# Side-chain changes in a nanobody against a bacterial monooxygenase

The target is a bacterial antibiotic biosynthesis monooxygenase.

Target sequence: MIARHWRGWTTPENADAYESLLLTHILPGIEKIEGHCGGYLLRKDEPSEVEFIVLNLFDSLDAVKRFAGPDYSVALFEPEALALLSRVETAASHYEVRRAGSSDPDGK

Starting nanobody, numbered sequentially rather than by an antibody scheme: QLQLVESGGGLVQAGGSLRLSCTASGSTFLMGWFRQGPGKEREFVAYILVKSGSTYYADSVKGRFTISRDNAKNTLYLQMNSLKSEDTAVYYCAAREDTPETNLVWGKGTRVTVSS

Predicted structure:
């Protein structure tokens, strides 16, 4: 299992619009990729900027490549996101998942 | 500090063609074009990823506009064909420096007027 970690920042004024774009358009599109296993959208509000972490889990590097292409570490941007994002990482980081825990012992 | 200089704007008849240029002062990760029409918000036109050459277009310009880049000259182009009055705007070059964390940098813009 591979975790793909990317960071981007907005101004406080653009933060809600970018989050909405992620939740309603960008993330649903990624979740349809064969081999996508889950993910997290994280948000940290600061006085001058808002940080977003997009963490997606894939069952294999081939699944990552189905999403991101052969040069899979290069960050991709939806056109609608370009004007909303102030600062971005130009590359995504990839990690091998060594353990995935559950906080719900009943599986619910 | 990355600097962007646009050129090639002007007056053109509907159905005509125009080519915009943008020269960057340094290495870029991404370059693109945005535009702002009279009384409108700035909107996306096209961008290119410098390393891969991958291109992306707004639906309103697909098939009519072509984005390209001359790597040796650090120059971005927008070839605009089949121009319409709706394409009248100030066109802005935008770029992100080729650094691990980068901001979007804007040029001053070049005006395009499409007459009917």
């Amino acid at each position: 299992m591979i975790a793909r970690h990317w960071r981007g920042w907005t101004t406080p004024e653009n933060a809600d619009a970018y989050e909405s774009l992620l939740l309603t358009h960008i993330l649903p599109g990624i979740e349809k990729i064969e081999g996508h296993c889950g993910g997290y959208l994280l948000r940290k509000d600061e006085p001058s900027e808002v940080e977003f972490i997009v963490l997606n889990l894939f069952d294999s590097l081939d699944a990552v490549k189905r999403f991101a292409g052969p040069d899979y570490s290069v960050a991709l941007f939806e056109p609608e996101a370009l004007a909303l994002l102030s600062r971005v990482e130009t590359a995504a980081s990839h990690y091998e998942v060594r353990r995935a825990g559950s906080s719900d012992p009943d599986g619910k | 500090q990355l600097q962007l200089v646009e050129s090639g704007g002007g007056l053109v008849q509907a159905g005509g063609s125009l080519r915009l240029s943008c020269t960057a002062s340094g290495s870029t990760f991404l370059m693109g074009w945005f535009r702002q029409g009279p009384g409108k918000e700035r909107e996306f036109v096209a961008y290119i990823l410098v390393k891969s050459g991958s291109t992306y277009y707004a639906d309103s310009v697909k098939g009519r506009f072509t984005i390209s880049r001359d790597n040796a000259k650090n120059t971005l182009y927008l070839q605009m064909n089949s121009l319409k009055s709706e394409d009248t705007a100030v066109y802005y070059c935008a770029a992100r420096e080729d650094t691990p964390e980068t901001n979007l940098v804007w040029g001053k813009g070049t005006r395009v007027t499409v007459s009917s």

All structures and binding outcomes here are computed rather than measured, and they may be mistaken.

## 1. R96→I

Judged against the starting nanobody, the R96→I mutant's predicted hold on the target is far firmer. The arginine hydrogen-bonds to the backbone of target L85 and S86 and leans on V88. Isoleucine gives up those bonds and lies against target F77 and V88. Nearby, binder L30 and L104 gain contact with target L82, and L104 with L85 as well, while binder F44 leaves target L82 and binder T102 leaves target T90.

This patch is largely nonpolar, so a compact hydrocarbon probably suits it better than a charged group that must shed water to enter. The mutant becomes the template, the best design so far and the one on which further changes are made.

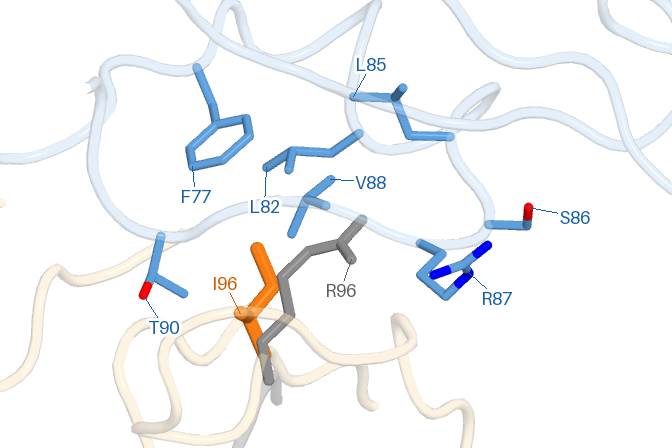
R96→I beside target F77, L85, S86 and V88, with the old side chain in gray, the new one in orange and target residues in blue. Dashes in these pictures mark polar contacts in a single prediction; the text goes by what most predictions agree on, which may be fewer bonds.

## 2. I96→F

With I96→F, the binder is expected to bind less tightly than the template. Phenylalanine keeps the contact with target V88 but exchanges F77 for L82, and binder L104 loses its packing against target L82, L85 and V88. Nonpolar character alone is evidently insufficient: the larger ring seems to take space that its neighbor was using well. I96 stays.

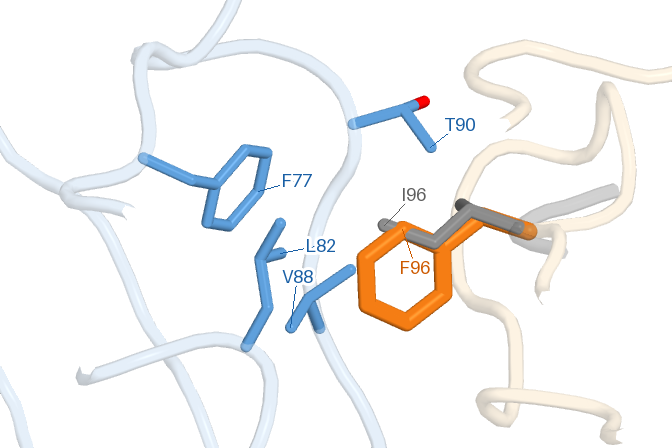
I96→F shown with target F77, L82, V88 and T90.

## 3. E101→R

Grafting E101→R onto the template leaves its modelled grip essentially unchanged. The glutamate forms salt bridges with target R7 and R87 but sits near the like charge of E89. Arginine reverses the arrangement, pairing with E89 and facing the positive charges, and either side chain rests against target W9. On a surface of mixed charge, attraction and repulsion may roughly balance for either sign. The template keeps E101.

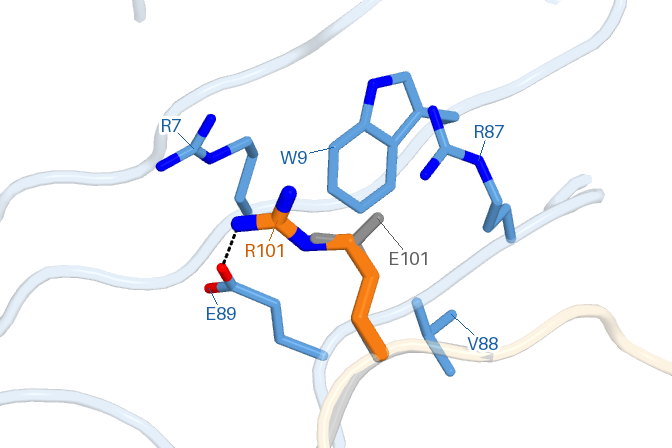
E101→R among target R7, W9, R87 and E89.

## 4. T102→M

If T102→M is tested, it is predicted to come out far behind the template. The main-chain hydrogen bond to target V88 survives, and methionine adds side-chain contact with V88 and E89. Elsewhere, however, binder F29 parts from target F77, binder Y47 parts from target P79, and the backbone of binder T99 loses its bond to target T90. The long side chain may shift the way the nanobody sits, so that a local gain costs more valuable contacts. T102 is retained.

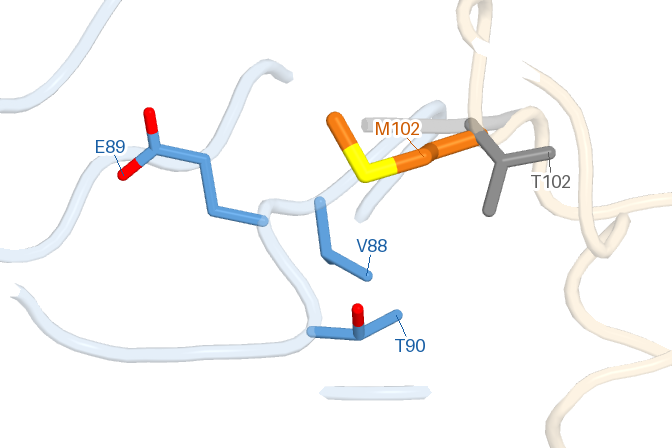
T102→M next to target V88, E89 and T90.

## 5. L104→P

The binder with L104→P is computed to be a much weaker hit than the template. Leucine touches target L82, L85, S86 and V88, and its main chain hydrogen-bonds to that of S86. Proline retains only the contact with L85.

Proline has no amide hydrogen to donate, restricts the backbone and has little reach, which could explain the loss of both bond and packing. New contacts from binder F34, I96 and N103, including a bond from N103 to the target S86 backbone, do not compensate. The change is dropped.

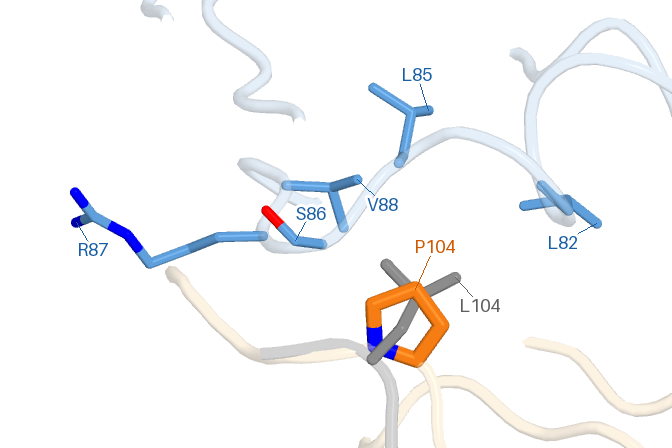
L104→P with target L82, L85, S86 and V88.

## 6. Y47→E

Compared with the template, the Y47→E mutant has a far looser predicted hold. Tyrosine hydrogen-bonds to the backbone of target F77 and lies against P79 and L82 in the adjoining helix. No reliable bound arrangement emerges for the glutamate mutant, so its contacts cannot be described. Replacing a ring with a charge beside nonpolar residues is plausibly costly, but that is an inference from general chemistry. Y47 remains.

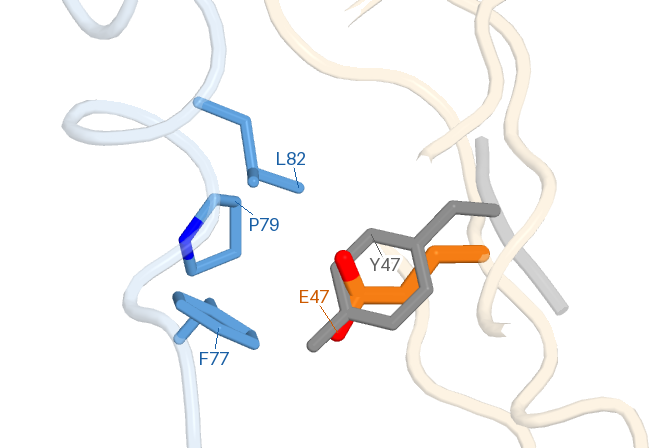
The site of Y47→E, with target F77, P79 and L82.

## 7. N103→D

With N103→D, the nanobody is expected to bind about as tightly as the template. Asparagine rests against target R87, whereas aspartate only grazes S86 and R87. A negative charge near an arginine might look attractive, but no salt bridge appears, which suggests that proximity without suitable geometry earns little. The template keeps N103.

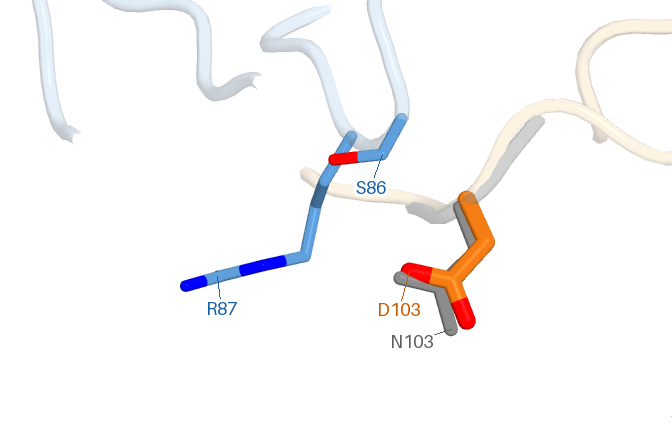
N103→D near target S86 and R87.

## 8. F29→T

Placing F29→T in the template greatly loosens its modelled grip. Phenylalanine spans target V74, F77 and T90, while threonine scarcely reaches T90. The surroundings also rearrange: binder L30 moves from target L82 to F77, and binder Y47 and T99 lose their respective links to target P79 and T90. Binder I96 and T102 gain contacts, but these apparently cannot replace the broad surface of the ring. F29 stays.

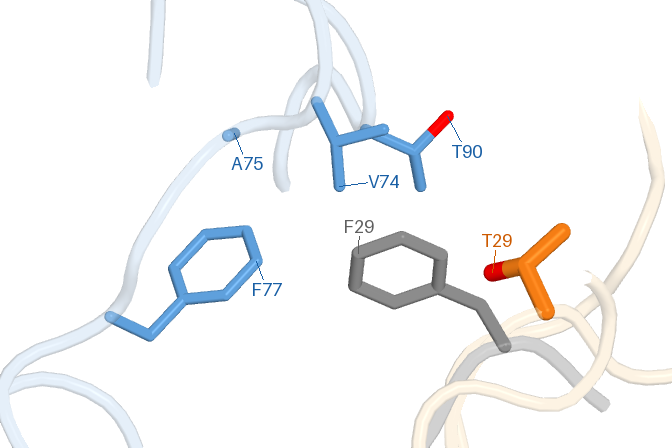
F29→T facing target V74, A75, F77 and T90.

## 9. T102→V

In a test, T102→V would be expected to finish far behind the template. Valine preserves the main-chain bond to target V88, and binder L104 even gains contact with target R87, so the contacts do not explain the loss. Valine is close to threonine in shape, with a methyl in place of the hydroxyl. Together with the methionine result, this suggests that a nonpolar side chain is unwelcome here. The change is not kept.

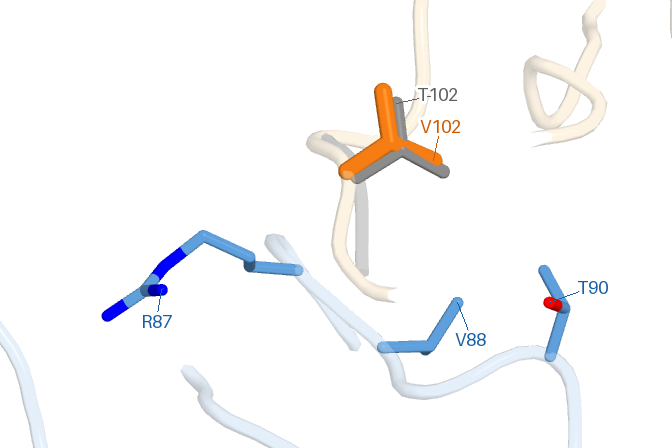
T102→V alongside target R87, V88 and T90.

## 10. E97→S

The binder carrying E97→S is predicted to be a hit comparable to the template. Glutamate and serine both make only glancing contact with target T90. Although this position directly follows binder I96, it seems to contribute little to recognition, and removing its charge has no clear effect. E97 is left in place.

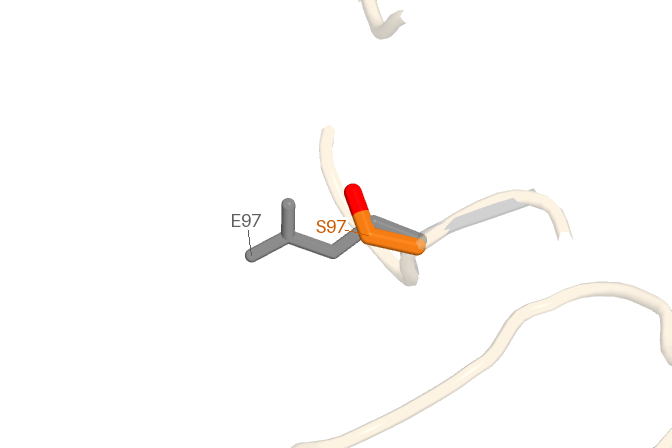
E97→S, with no target residue near enough to be drawn.

## 11. F29→N

Set against the template, the F29→N mutant's computed hold is looser. Asparagine loses the ring's contacts with target V74 and F77 and merely brushes T90. As with threonine, a small polar group probably leaves this nonpolar surface poorly covered. The penalty is milder than for threonine, although the residue's own contacts do not show why. The template retains F29.

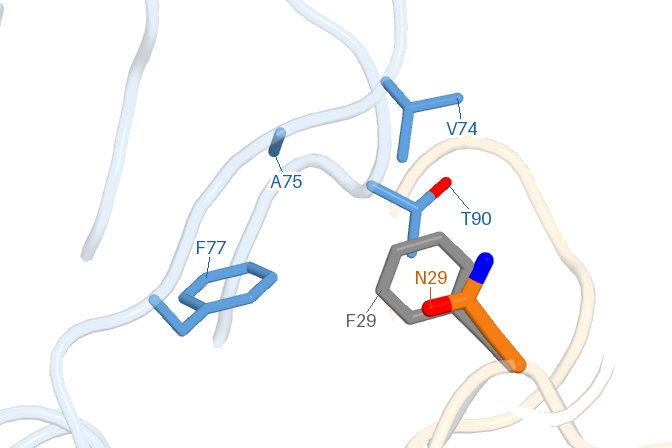
F29→N shown with target V74, A75, F77 and T90.

## 12. Y47→S

With Y47→S, binding is expected to be less tight than with the template. Serine makes no lasting contact with the target, so the bond to the F77 backbone and the packing against P79 and L82 both disappear. Serine has a hydroxyl too, but tyrosine's ring is presumably needed to carry that group to its partner and to cover the helix. Y47 is kept.

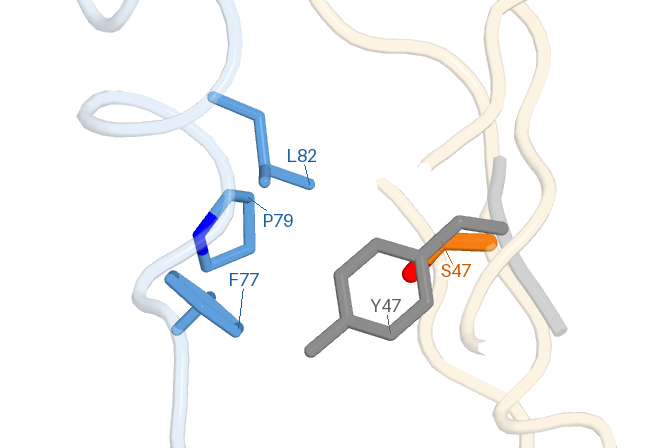
Y47→S opposite target F77, P79 and L82.

## 13. L49→Y

Grafting L49→Y onto the template improves its predicted grip. Leucine has no persistent contact with the target, whereas tyrosine reaches the backbone of target F77 and hydrogen-bonds to it. The gain probably comes from giving an idle position a side chain with enough length and a polar tip. Binder Y47 and Y49 now engage the main chain of the same target residue. The mutant, carrying R96→I + L49→Y, becomes the template.

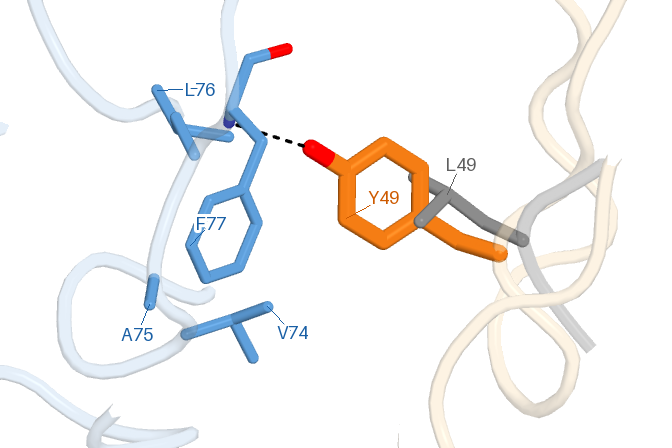
L49→Y beside target V74, A75, L76 and F77.

## 14. F29→A

If F29→A is tested, it is predicted to fall far behind the new template. Alanine cuts the side chain back to a methyl group, and the contacts with target V74, F77 and T90 vanish. Because no polar group is introduced, this result points to loss of the ring itself as the problem shared with threonine and asparagine. F29 remains.

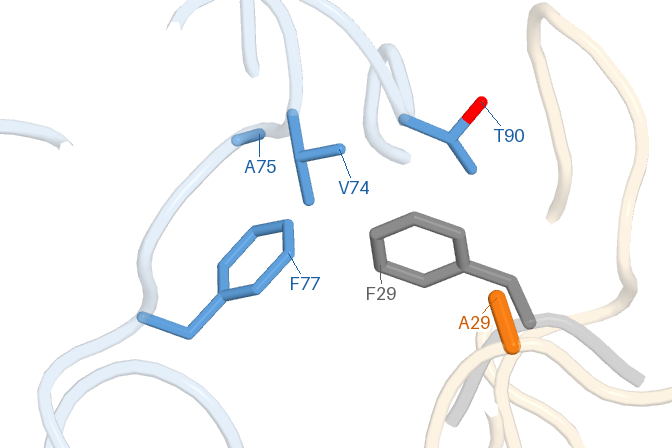
F29→A with target V74, A75, F77 and T90.

## 15. F29→Y

The binder with F29→Y is modelled as a weaker hit than the template. Tyrosine still lies against target F77 and T90 and adds hydrogen bonds to the backbone of A75 and T90, but it loses V74. The new bonds may fail to repay the cost of taking the hydroxyl out of water and repositioning the ring. An added hydrogen bond is not automatically a net gain, and the template keeps phenylalanine.

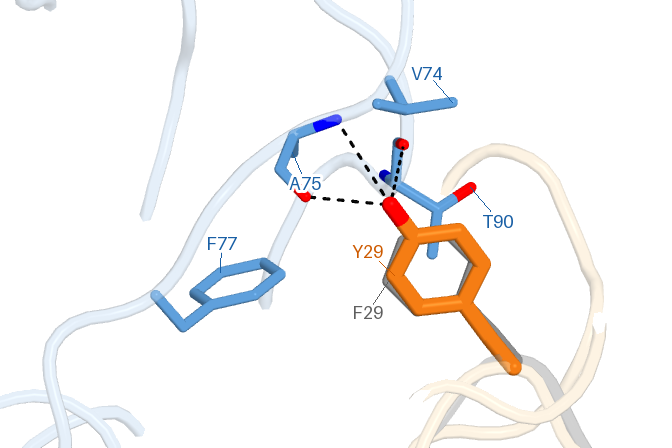
F29→Y among target V74, A75, F77 and T90.

## 16. Y49→I

Judged against the template, the Y49→I mutant's predicted hold is much looser. The hydrogen bond to the target F77 backbone is lost, and isoleucine, like the original leucine, finds no stable contact. Both aliphatic residues fare worse than tyrosine, which supports the view that this position needs reach and a hydrogen-bonding group. Y49 stays.

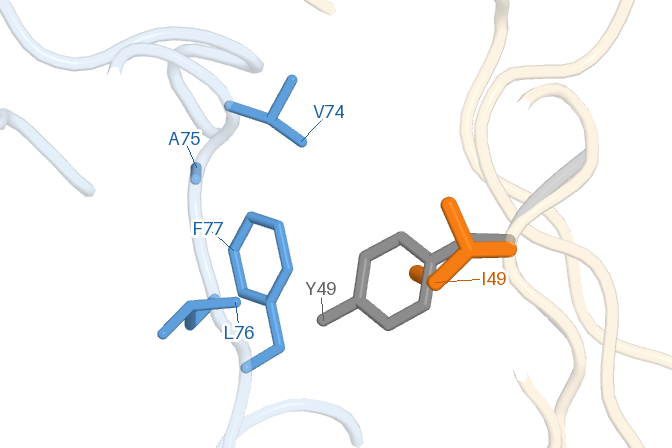
Y49→I near target V74, A75, L76 and F77.

## 17. T102→G

With T102→G, the binder is expected to bind more tightly than the template. Glycine keeps the main-chain bond to target V88, while the backbones of binder T99 and P100 lose their bonds to target T90. The contacts alone therefore do not account for the gain.

Every residue tried at position 102 makes the V88 bond, yet methionine and valine do poorly. One reading is that a side chain here is a burden, which threonine's hydroxyl partly offsets, and that glycine lets the loop settle with less strain. The change joins the template.

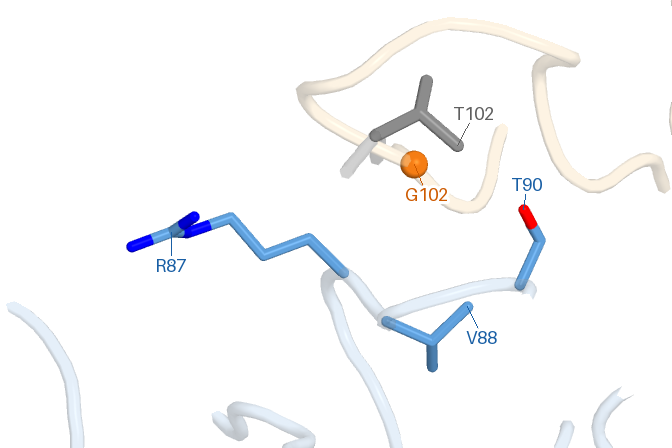
T102→G next to target R87, V88 and T90.

## 18. L104→V

Introducing L104→V leaves the template's computed grip about the same. Valine keeps the main-chain bond to target S86 and still touches L85 and S86, but it no longer reaches L82, R87 or V88. Binder I96 picks up contact with target L82, perhaps offsetting the loss. The contrast with proline suggests that backbone bonding and geometry matter more here than leucine's full length. L104 is retained.

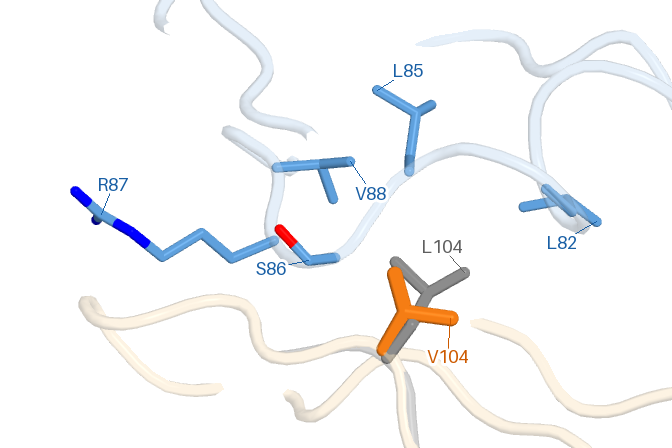
L104→V with target L82, L85, S86, R87 and V88.

## 19. K51→T

If tested, K51→T is expected to come out roughly level with the template. The lysine forms a salt bridge with target D71 in the starting model, but in the present template it has no steady partner, and neither does threonine. There seems to be little at this position for the change to disturb. K51 stays.

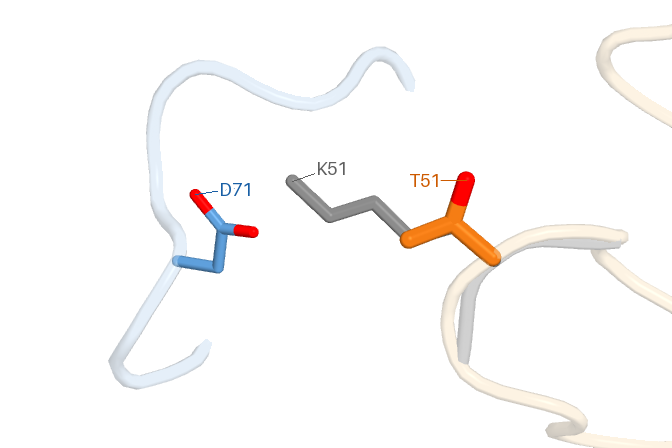
K51→T shown with target D71.

## The best design

The best design overall carries L49→Y + R96→I + T102→G. It is predicted to bind far better than the starting nanobody, and its interface is modelled with confidence.

Final sequence: QLQLVESGGGLVQAGGSLRLSCTASGSTFLMGWFRQGPGKEREFVAYIYVKSGSTYYADSVKGRFTISRDNAKNTLYLQMNSLKSEDTAVYYCAAIEDTPEGNLVWGKGTRVTVSS

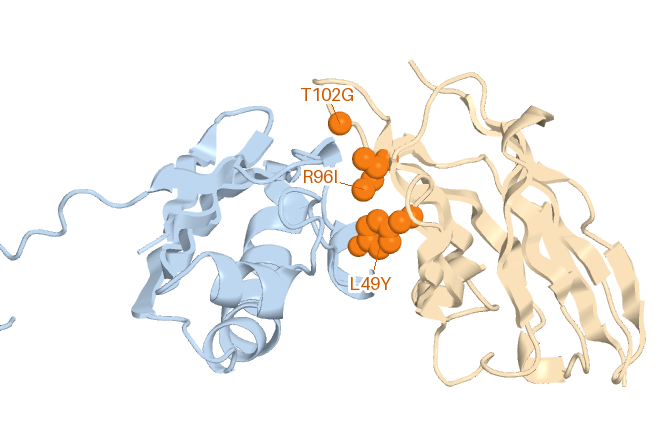
The whole final complex, with the target in pale blue, the binder in pale orange and the side chains that differ from the start as orange spheres.

## What this target wants from a binder

The predictions favor a binder that covers the nonpolar surface around target F77, L82 and V88 with well-fitted side chains and hydrogen-bonds to the nearby main chain. At binder position 96, isoleucine is preferred to charged arginine or bulkier phenylalanine. Position 29 favors phenylalanine, which spans target V74, F77 and T90 as none of its replacements does. Binder positions 47 and 49 both favor tyrosine, long enough to bond to the target F77 backbone while lying against P79 and L82 or against L76, respectively.

Along the target strand from S86 to V88, the binder's backbone appears to matter most. Position 102 does best as glycine, and position 104 accepts leucine or valine, both of which preserve the bond to target S86. The changes tried at binder positions 51, 97, 101 and 103 all alter charge, and all make little predicted difference.

The changes to avoid are removing the ring at binder position 29, 47 or 49, placing methionine or valine at 102, and putting proline at 104. Extra hydrogen bonds are not favored for their own sake: at positions 29 and 96, the predictions prefer the side chain that makes none and fits the nonpolar surface.